# A helical minibinder against a bacterial isochorismatase-like protein

The starting design was an 82-residue helical minibinder, set against a mostly loop-built surface of a bacterial isochorismatase-like domain-containing protein. All structures and outcomes here were computed by a prediction model, and none has been tested experimentally.

Target: MKSALLVVDVQNGVFGSTNPPYLSECVISNIKQLLGYASSSEIKIVFIQHEIPGVLEPGSDGWQLFSDLTINDSSYKIRKRTPDSFHDTNLREYLDENEIEHVLICGYSTEFCIDRTAFSAASKGYKVTLIEDAHTTHGKPHLDAPSIIAHHSFTLSKHPNIVLNSTATLTSG

Starting design: SRRFAGLEREFNRLIAGVRDKDPAEAAEIARRAFDLAAQGRFRDAEAIIFFLYMKGYDDAAQVREDLLAKFKRYFREHGLPQ

A model of the two together, with the target as the first chain:
């Protein structure tokens, strides 16, 4: 089964900000382990960058992939303007052209772009592994970040095509 | 910019009172939405408001929603292109 790692919205304007997401250092460390694992395992790497004119403007520092990541020249890049990484992008074309049947998902944000991308992939028939310790978000006035992360991981895992895994379990085996 | 001096004063007053976790960052992001709305670029301003909500900056996002409605009303009432 051919796999791709989707790294969603790990950009300077989010992770390099003065108010980074919950446990951002730990999550970035896990994403770097996943990138190393993917590179050594012939897993395709797809970086997805969200565009928001004025704040995540294409070409701006904030829009760029987070500077702490090591970017392989062979990785593929997708630009999107909605939370669903498939909507109005070439992501499905890329995955199908490479005969990908399985996607591993990590990045930001749990309740928006991660949730929408995971559900969209599962609905299209891809097997989805959501890396539960490699996605994150900011807290909201009505619900803190750890609760959002736990709740969305739980509910997404009830889709028949979505399973959870952890960074250590996935990369150790 | 002179056209919207009253709205800019209102924005500056309201944004100074936000209780968001990082009020300086929240104000900076909200200013960019204000500038886009002043240009009639309302969908782009709405995208920034969504980004403020994603970051948990609810006070700043609400300031921008309120002012966006006023900008849209102003453009409609004065026959300005959107």
């Amino acid at each position: 089964m051919k796999s791709a790692l989707l790294v969603v919205d790990v950009q300077n304007g989010v992770f390099g900000s003065t108010n980074p997401p919950y446990l951002s250092e730990c999550v970035i460390s896990n994403i770097k382990q996943l990138l190393g694992y993917a590179s050594s395992s012939e897993i395709k790497i797809v970086f997805i960058q969200h565009e928001i004119p004025g704040v995540l403007e294409p070409g701006s520092d904030g829009w760029q992939l987070f500077s702490d990541l090591t970017i392989n020249d062979s990785s593929y890049k997708i630009r999107k303007r909605t939370p669903d990484s498939f909507h109005d992008t070439n992501l499905r074309e890329y995955l199908d052209e490479n005969e990908i049947e399985h996607v591993l998902i990590c990045g930001y944000s749990t309740e928006f772009c991660i949730d929408r991308t995971a559900f969209s992939a599962a609905s299209k028939g891809y097997k989805v592994t959501l890396i539960e310790d490699a996605h994150t978000t900011h807290g909201k006035p009505h619900l803190d970040a750890p609760s959002i992360i736990a709740h969305h991981s739980f509910t997404l895992s009830k889709h028949p095509n979505i399973v959870l895994n952890s960074t250590a379990t996935l990369t150790s085996g | 910019s002179r056209r919207f001096a009253g709205l800019e004063r209102e924005f500056n007053r309201l944004i100074a009172g936000v209780r968001d976790k990082d009020p300086a960052e929240a104000a900076e992001i909200a200013r960019r939405a204000f500038d886009l709305a002043a240009q009639g670029r309302f969908r782009d301003a709405e995208a920034i408001i969504f980004f403020l909500y994603m970051k948990g900056y609810d006070d700043a996002a609400q300031v921008r929603e309120d002012l966006l409605a006023k900008f849209k009303r102003y453009f409609r009432e004065h026959g300005l292109p959107q």

The binder's third helix lay across the site, with F51 against target V14, I52, V55 and L56, and F50 and M54 beside target F112. Along one edge, binder D22, E25, K55 and Y57 made hydrogen bonds to the target's S17–N19 loop. Each mutant was made from the best design so far and compared with it.

## The end of helix 3 and its turn

The first replacement was M54A. The methionine had rested on target Y108 and F112, while its backbone hydrogen-bonded to Y108 and K140. Predicted binding was essentially unchanged, and M54 stayed. Alanine kept the F112 contact and the K140 bond but lost Y108, suggesting that the long side chain added little.

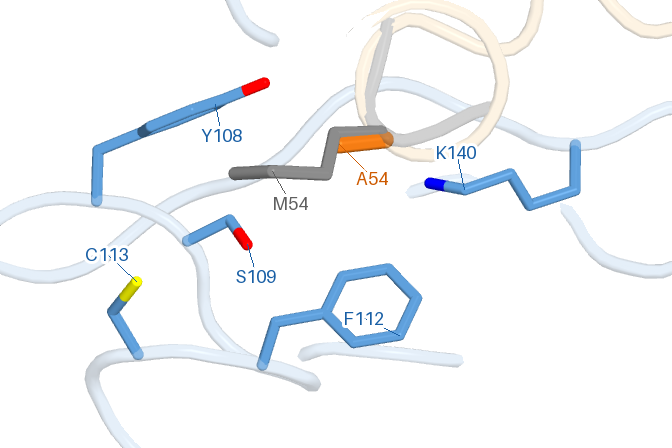
M54A near target Y108, F112 and K140, with the old side chain gray, the new one orange and target residues blue. The close-ups each come from a single predicted structure, whose polar contacts are dashed; the text counts only contacts that most of the models share.

G56F put a ring in the turn after helix 3, where glycine had grazed target H138, G139 and K140. Predicted binding was far weaker, and the model could not place the binder reliably. The turn may need glycine's small size or its unusual freedom of backbone angles.

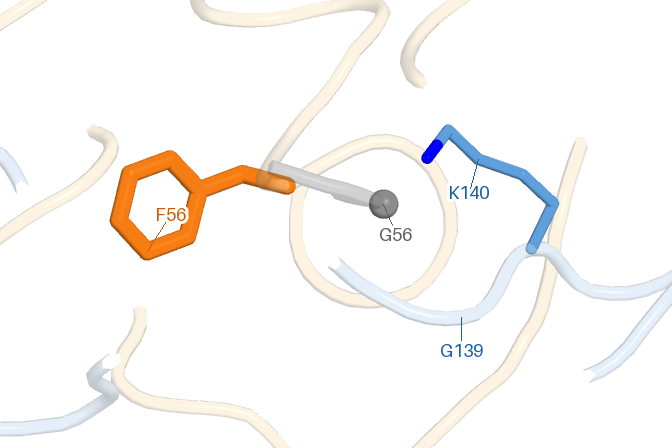
G56F laid onto the earlier design's pose, beside target G139 and K140.

## Around the target's I52–L56 loop

Binder R32, in helix 2, had hydrogen-bonded to the backbone of target G54 and leaned on V55. R32E was predicted to be tolerated, though it was not adopted. Glutamate lay against G54 and V55 without the bond, so neither that bond nor the positive charge seemed essential.

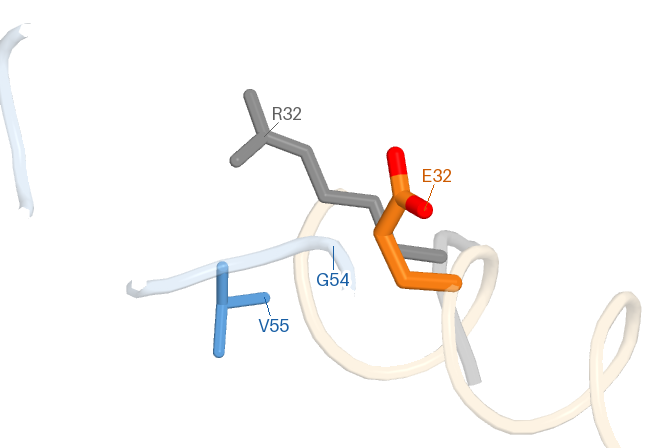
R32E beside target G54 and V55.

F51N exchanged the ring nestled among target V14, I52, V55 and L56 for a small amide. Predicted affinity fell sharply. No dependable binding mode emerged, probably because asparagine could neither fill this hydrophobic patch nor find good polar partners there.

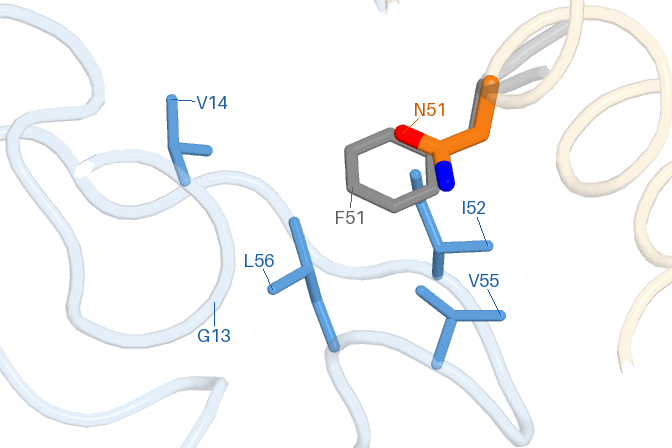
F51N among target V14, I52, V55 and L56.

## The polar edge

K21S shortened a binder loop residue that had only brushed target N19. Predicted affinity held steady, and lysine was retained. Serine brushed N19 too, as suited a peripheral position.

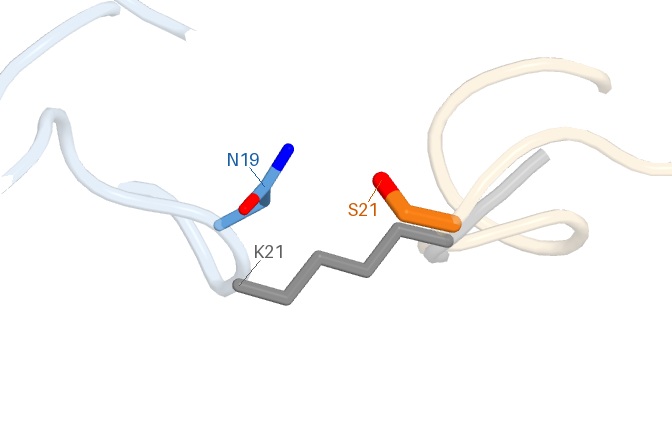
K21S next to target N19.

## Helix 3 and its surroundings

I48V and F51L came together. Binder I48 had touched target V55, and F51 had covered the hydrophobic patch. This mutant had weaker predicted binding. Both new residues met target I52 and V55, but leucine no longer reached V14 or L56. That shorter reach was a plausible cause, although the replacements were not separated.

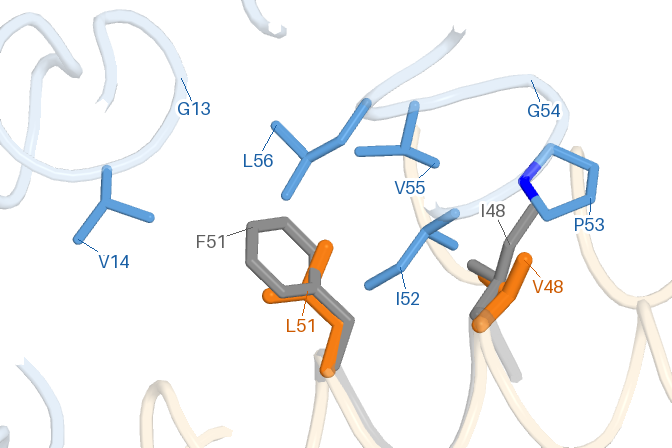
I48V and F51L with target V14, I52, V55 and L56.

Another mutant combined I48F, at the contact with target V55, and Y53F, which removed the hydroxyl from a binder residue skimming target K140. The pair was predicted to be severely damaging, and the binder's placement became uncertain. A ring at 48 may have crowded the target loop, but Y53F could also have contributed.

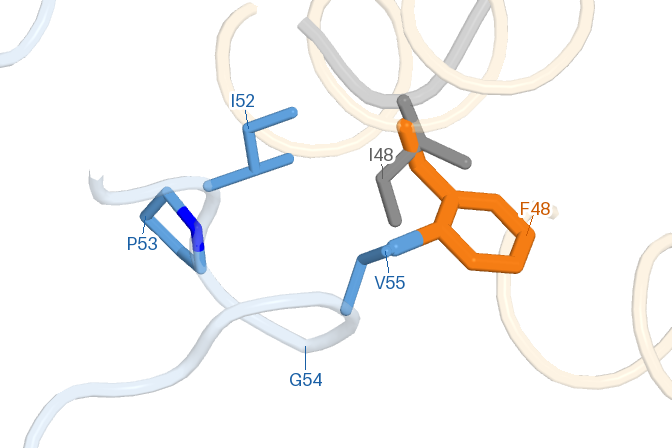
I48F beside target I52, P53, G54 and V55.

R64M altered a helix 4 residue with no lasting contact to the target. Predicted binding was stronger, and this became the best design so far. Methionine made no lasting contact either, so the interface did not explain the gain.

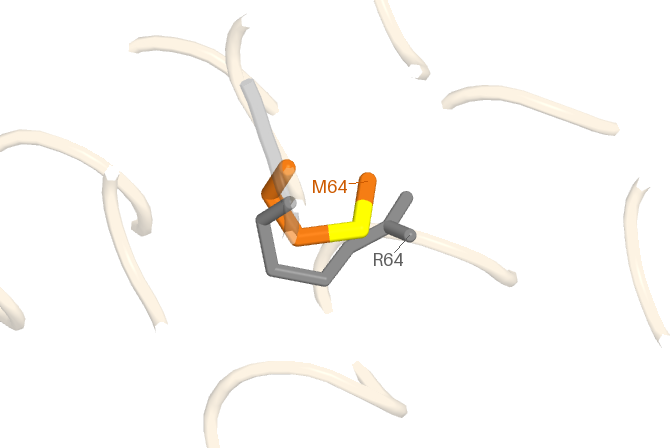
R64M, with no target residue close enough to be drawn.

F50L and F51L replaced neighbouring rings, the first lying on target P83 and F112 and the second on the hydrophobic patch. Predicted affinity was lower. L50 lost P83, L51 again missed V14 and L56, and binder K55 lost its hydrogen bond to target S17. Both weakened leucine mutants shared F51L, which pointed toward position 51 without proving it responsible.

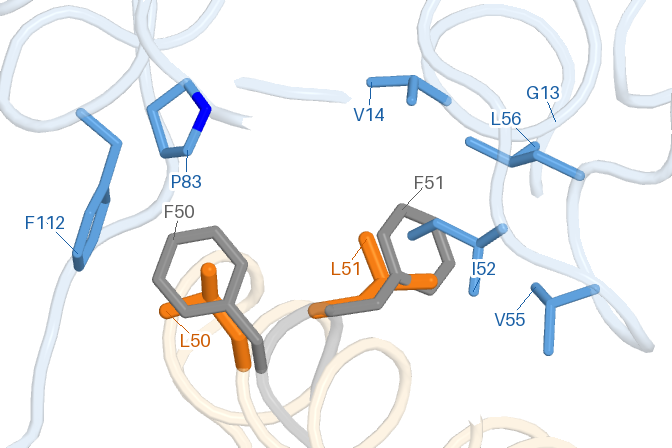
F50L and F51L with target V14, I52, V55, L56, P83 and F112.

I48F was next paired with G56K, changing both the contact with target V55 and the glycine close to target H138–P141. Predicted binding was much weaker, with no trustworthy arrangement of the complex. Either replacement could have been responsible, since each added bulk near a target loop.

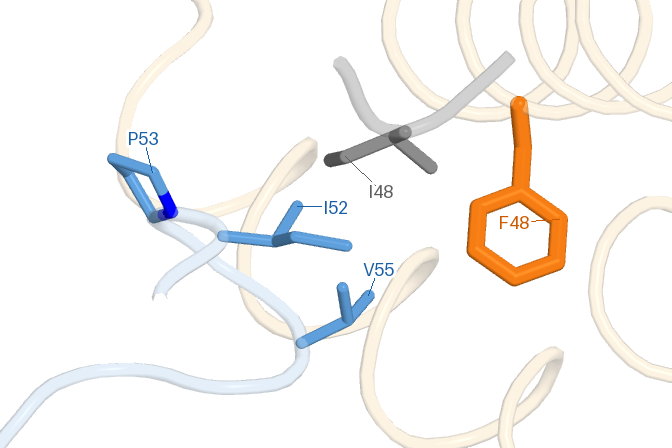
I48F laid onto the earlier design's pose, near target I52, P53 and V55.

A47M lengthened a binder side chain that had just reached target I52. It made no appreciable difference to predicted affinity and was not kept. Methionine met target I52, P53 and R81, and binder D44 gained a salt bridge to R81. There was apparently room here, but extra contacts brought no net benefit.

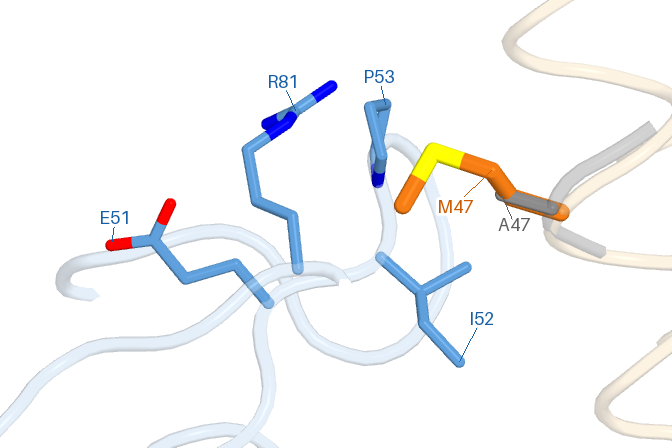
A47M beside target E51, I52, P53 and R81.

N12D changed a helix 1 residue without steady target contact, and the accompanying I48P changed the isoleucine on target V55. Together they were predicted to be advantageous, and they joined R64M in the best design so far. D12 stayed clear of the target, while P48 settled against target I52. Binder L36 now met target P53, and R32 traded its hydrogen bond to target G54 for simple contact. Proline often distorts a helix and may have adjusted the fit, but its effect could not be separated from that of N12D.

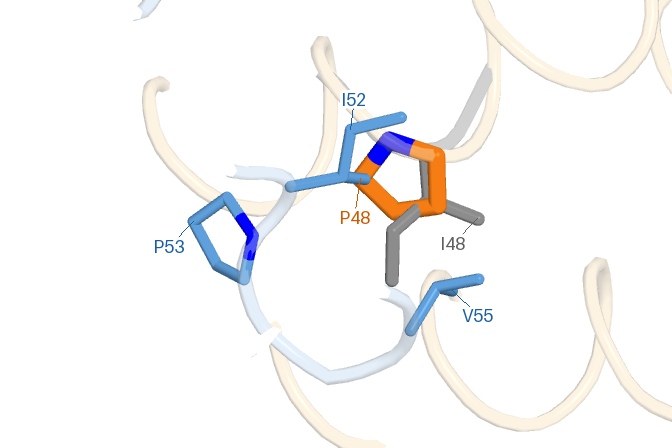
I48P near target I52, P53 and V55.

F51I and G56P placed a branched side chain on the hydrophobic patch and a rigid residue in the turn by target H138–P141. Predicted affinity dropped steeply, and the model found no convincing way to seat the binder. Poorer coverage of the patch, a strained turn or both could account for this.

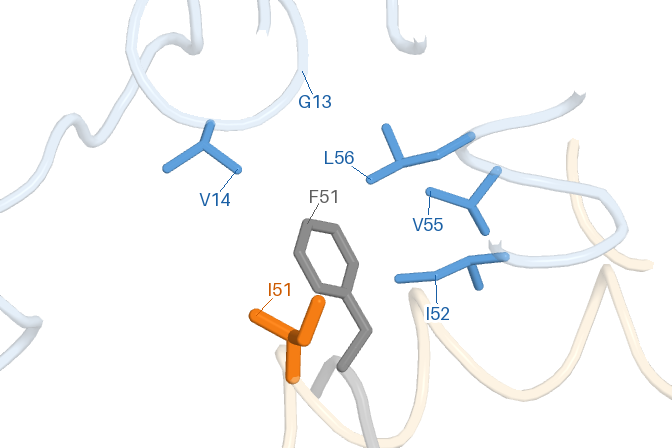
F51I laid onto the earlier design's pose, among target V14, I52, V55 and L56.

## Helix 2 and the flanking loops

E25M removed the binder carboxylate that had hydrogen-bonded to target S17. The replacement was predicted to be damaging. Methionine only skirted target S17 and T18, and binder K55 lost both its bond to S17 and its contact with target H138. This edge probably needed a good hydrogen-bonding partner at 25.

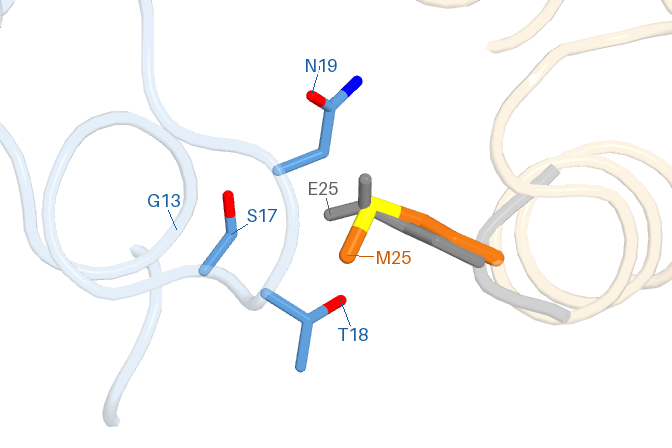
E25M beside target S17, T18 and N19.

L36Y enlarged the binder residue resting on target P53, while G56S added a small side chain near target H138–P141. Predicted binding was far weaker. New hydrogen bonds did form, including Y36 to the backbone of target P53 and S56 to that of target G139. However, binder D44, P48 and F50 lost their contacts with target P53, I52 and P83, respectively. Helix 3 may have shifted, though neither replacement could be singled out.

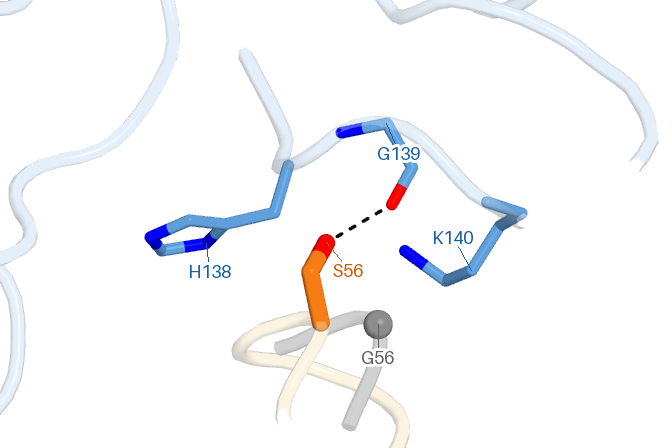
G56S next to target H138, G139 and K140.

E25Q returned to the binder glutamate bonded to target S17, this time with a neutral amide. Predicted affinity was about the same, and glutamate stayed. Glutamine preserved that hydrogen bond, although binder K55 lost its own to S17. Taken with E25M, this suggested that hydrogen bonding at 25 mattered more than charge.

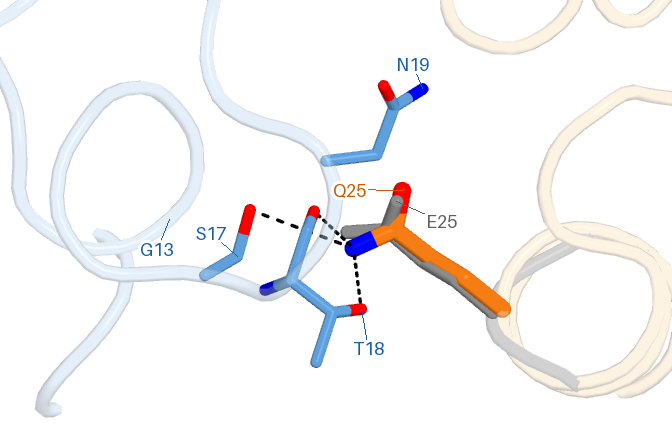
Target S17, T18 and N19 around the E25Q replacement.

L36E put a charge where leucine had lain against target P53. The mutant's predicted affinity was lower. Glutamate made only glancing contact with P53, whose nonpolar ring was presumably better served by leucine.

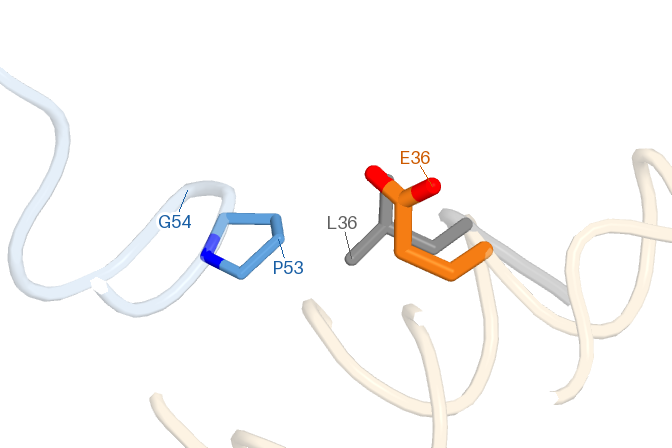
L36E beside target P53 and G54.

## The F112 surface

F50M replaced the binder ring on target P83 and F112 with a flexible hydrophobic chain. It was predicted to be tolerated, and the best design so far was unchanged. Methionine kept F112 and let go of P83, suggesting that the P83 contact was dispensable.

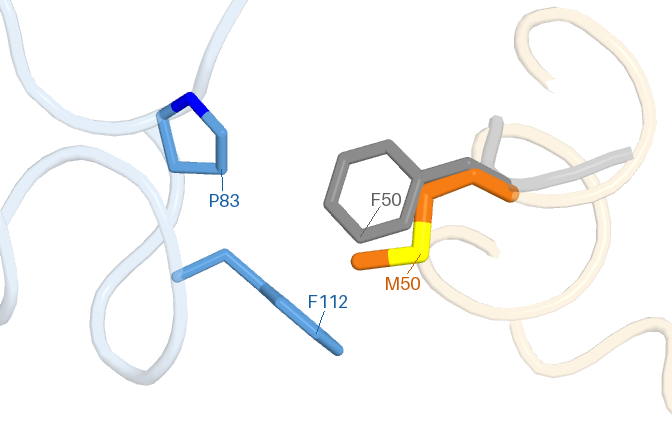
F50M with target P83 and F112.

## What the target wants

The best design overall carried N12D, I48P and R64M. Its predicted binding was much stronger than that of the starting design, and its interface was modelled with confidence.

Final design: SRRFAGLEREFDRLIAGVRDKDPAEAAEIARRAFDLAAQGRFRDAEAPIFFLYMKGYDDAAQVMEDLLAKFKRYFREHGLPQ

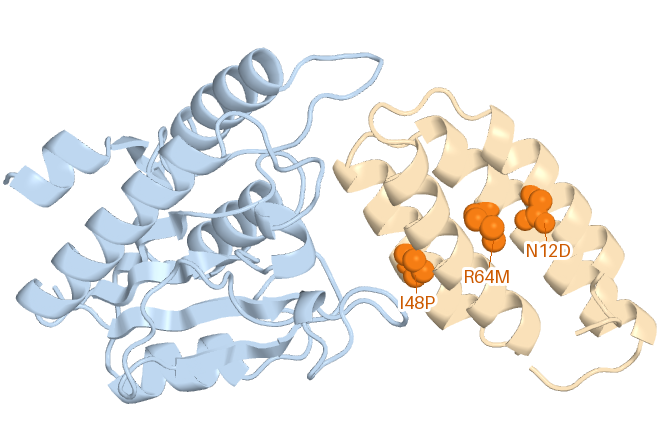
The final complex, with the target pale blue, the binder pale orange and side chains that differ from the start as orange spheres.

The predictions favor phenylalanine at binder 51, spanning target V14, I52, V55 and L56, and glycine at 56, beside target H138–P141. Every mutant that changed either had weaker predicted binding, although only F51N and G56F were tried alone. They also favor a hydrogen-bonding glutamate or glutamine at 25 for target S17, leucine at 36 for target P53, and phenylalanine or methionine at 50 for target F112.

Proline at 48 was favored together with D12, as was methionine at 64 for reasons the contacts left open. Binder positions 21, 32, 47 and 54 each accepted the one alternative tried. The predictions argue against a smaller or polar residue at 51, any side chain at 56, a nonpolar one at 25, a negative charge at 36 and, less certainly, an aromatic ring at 48.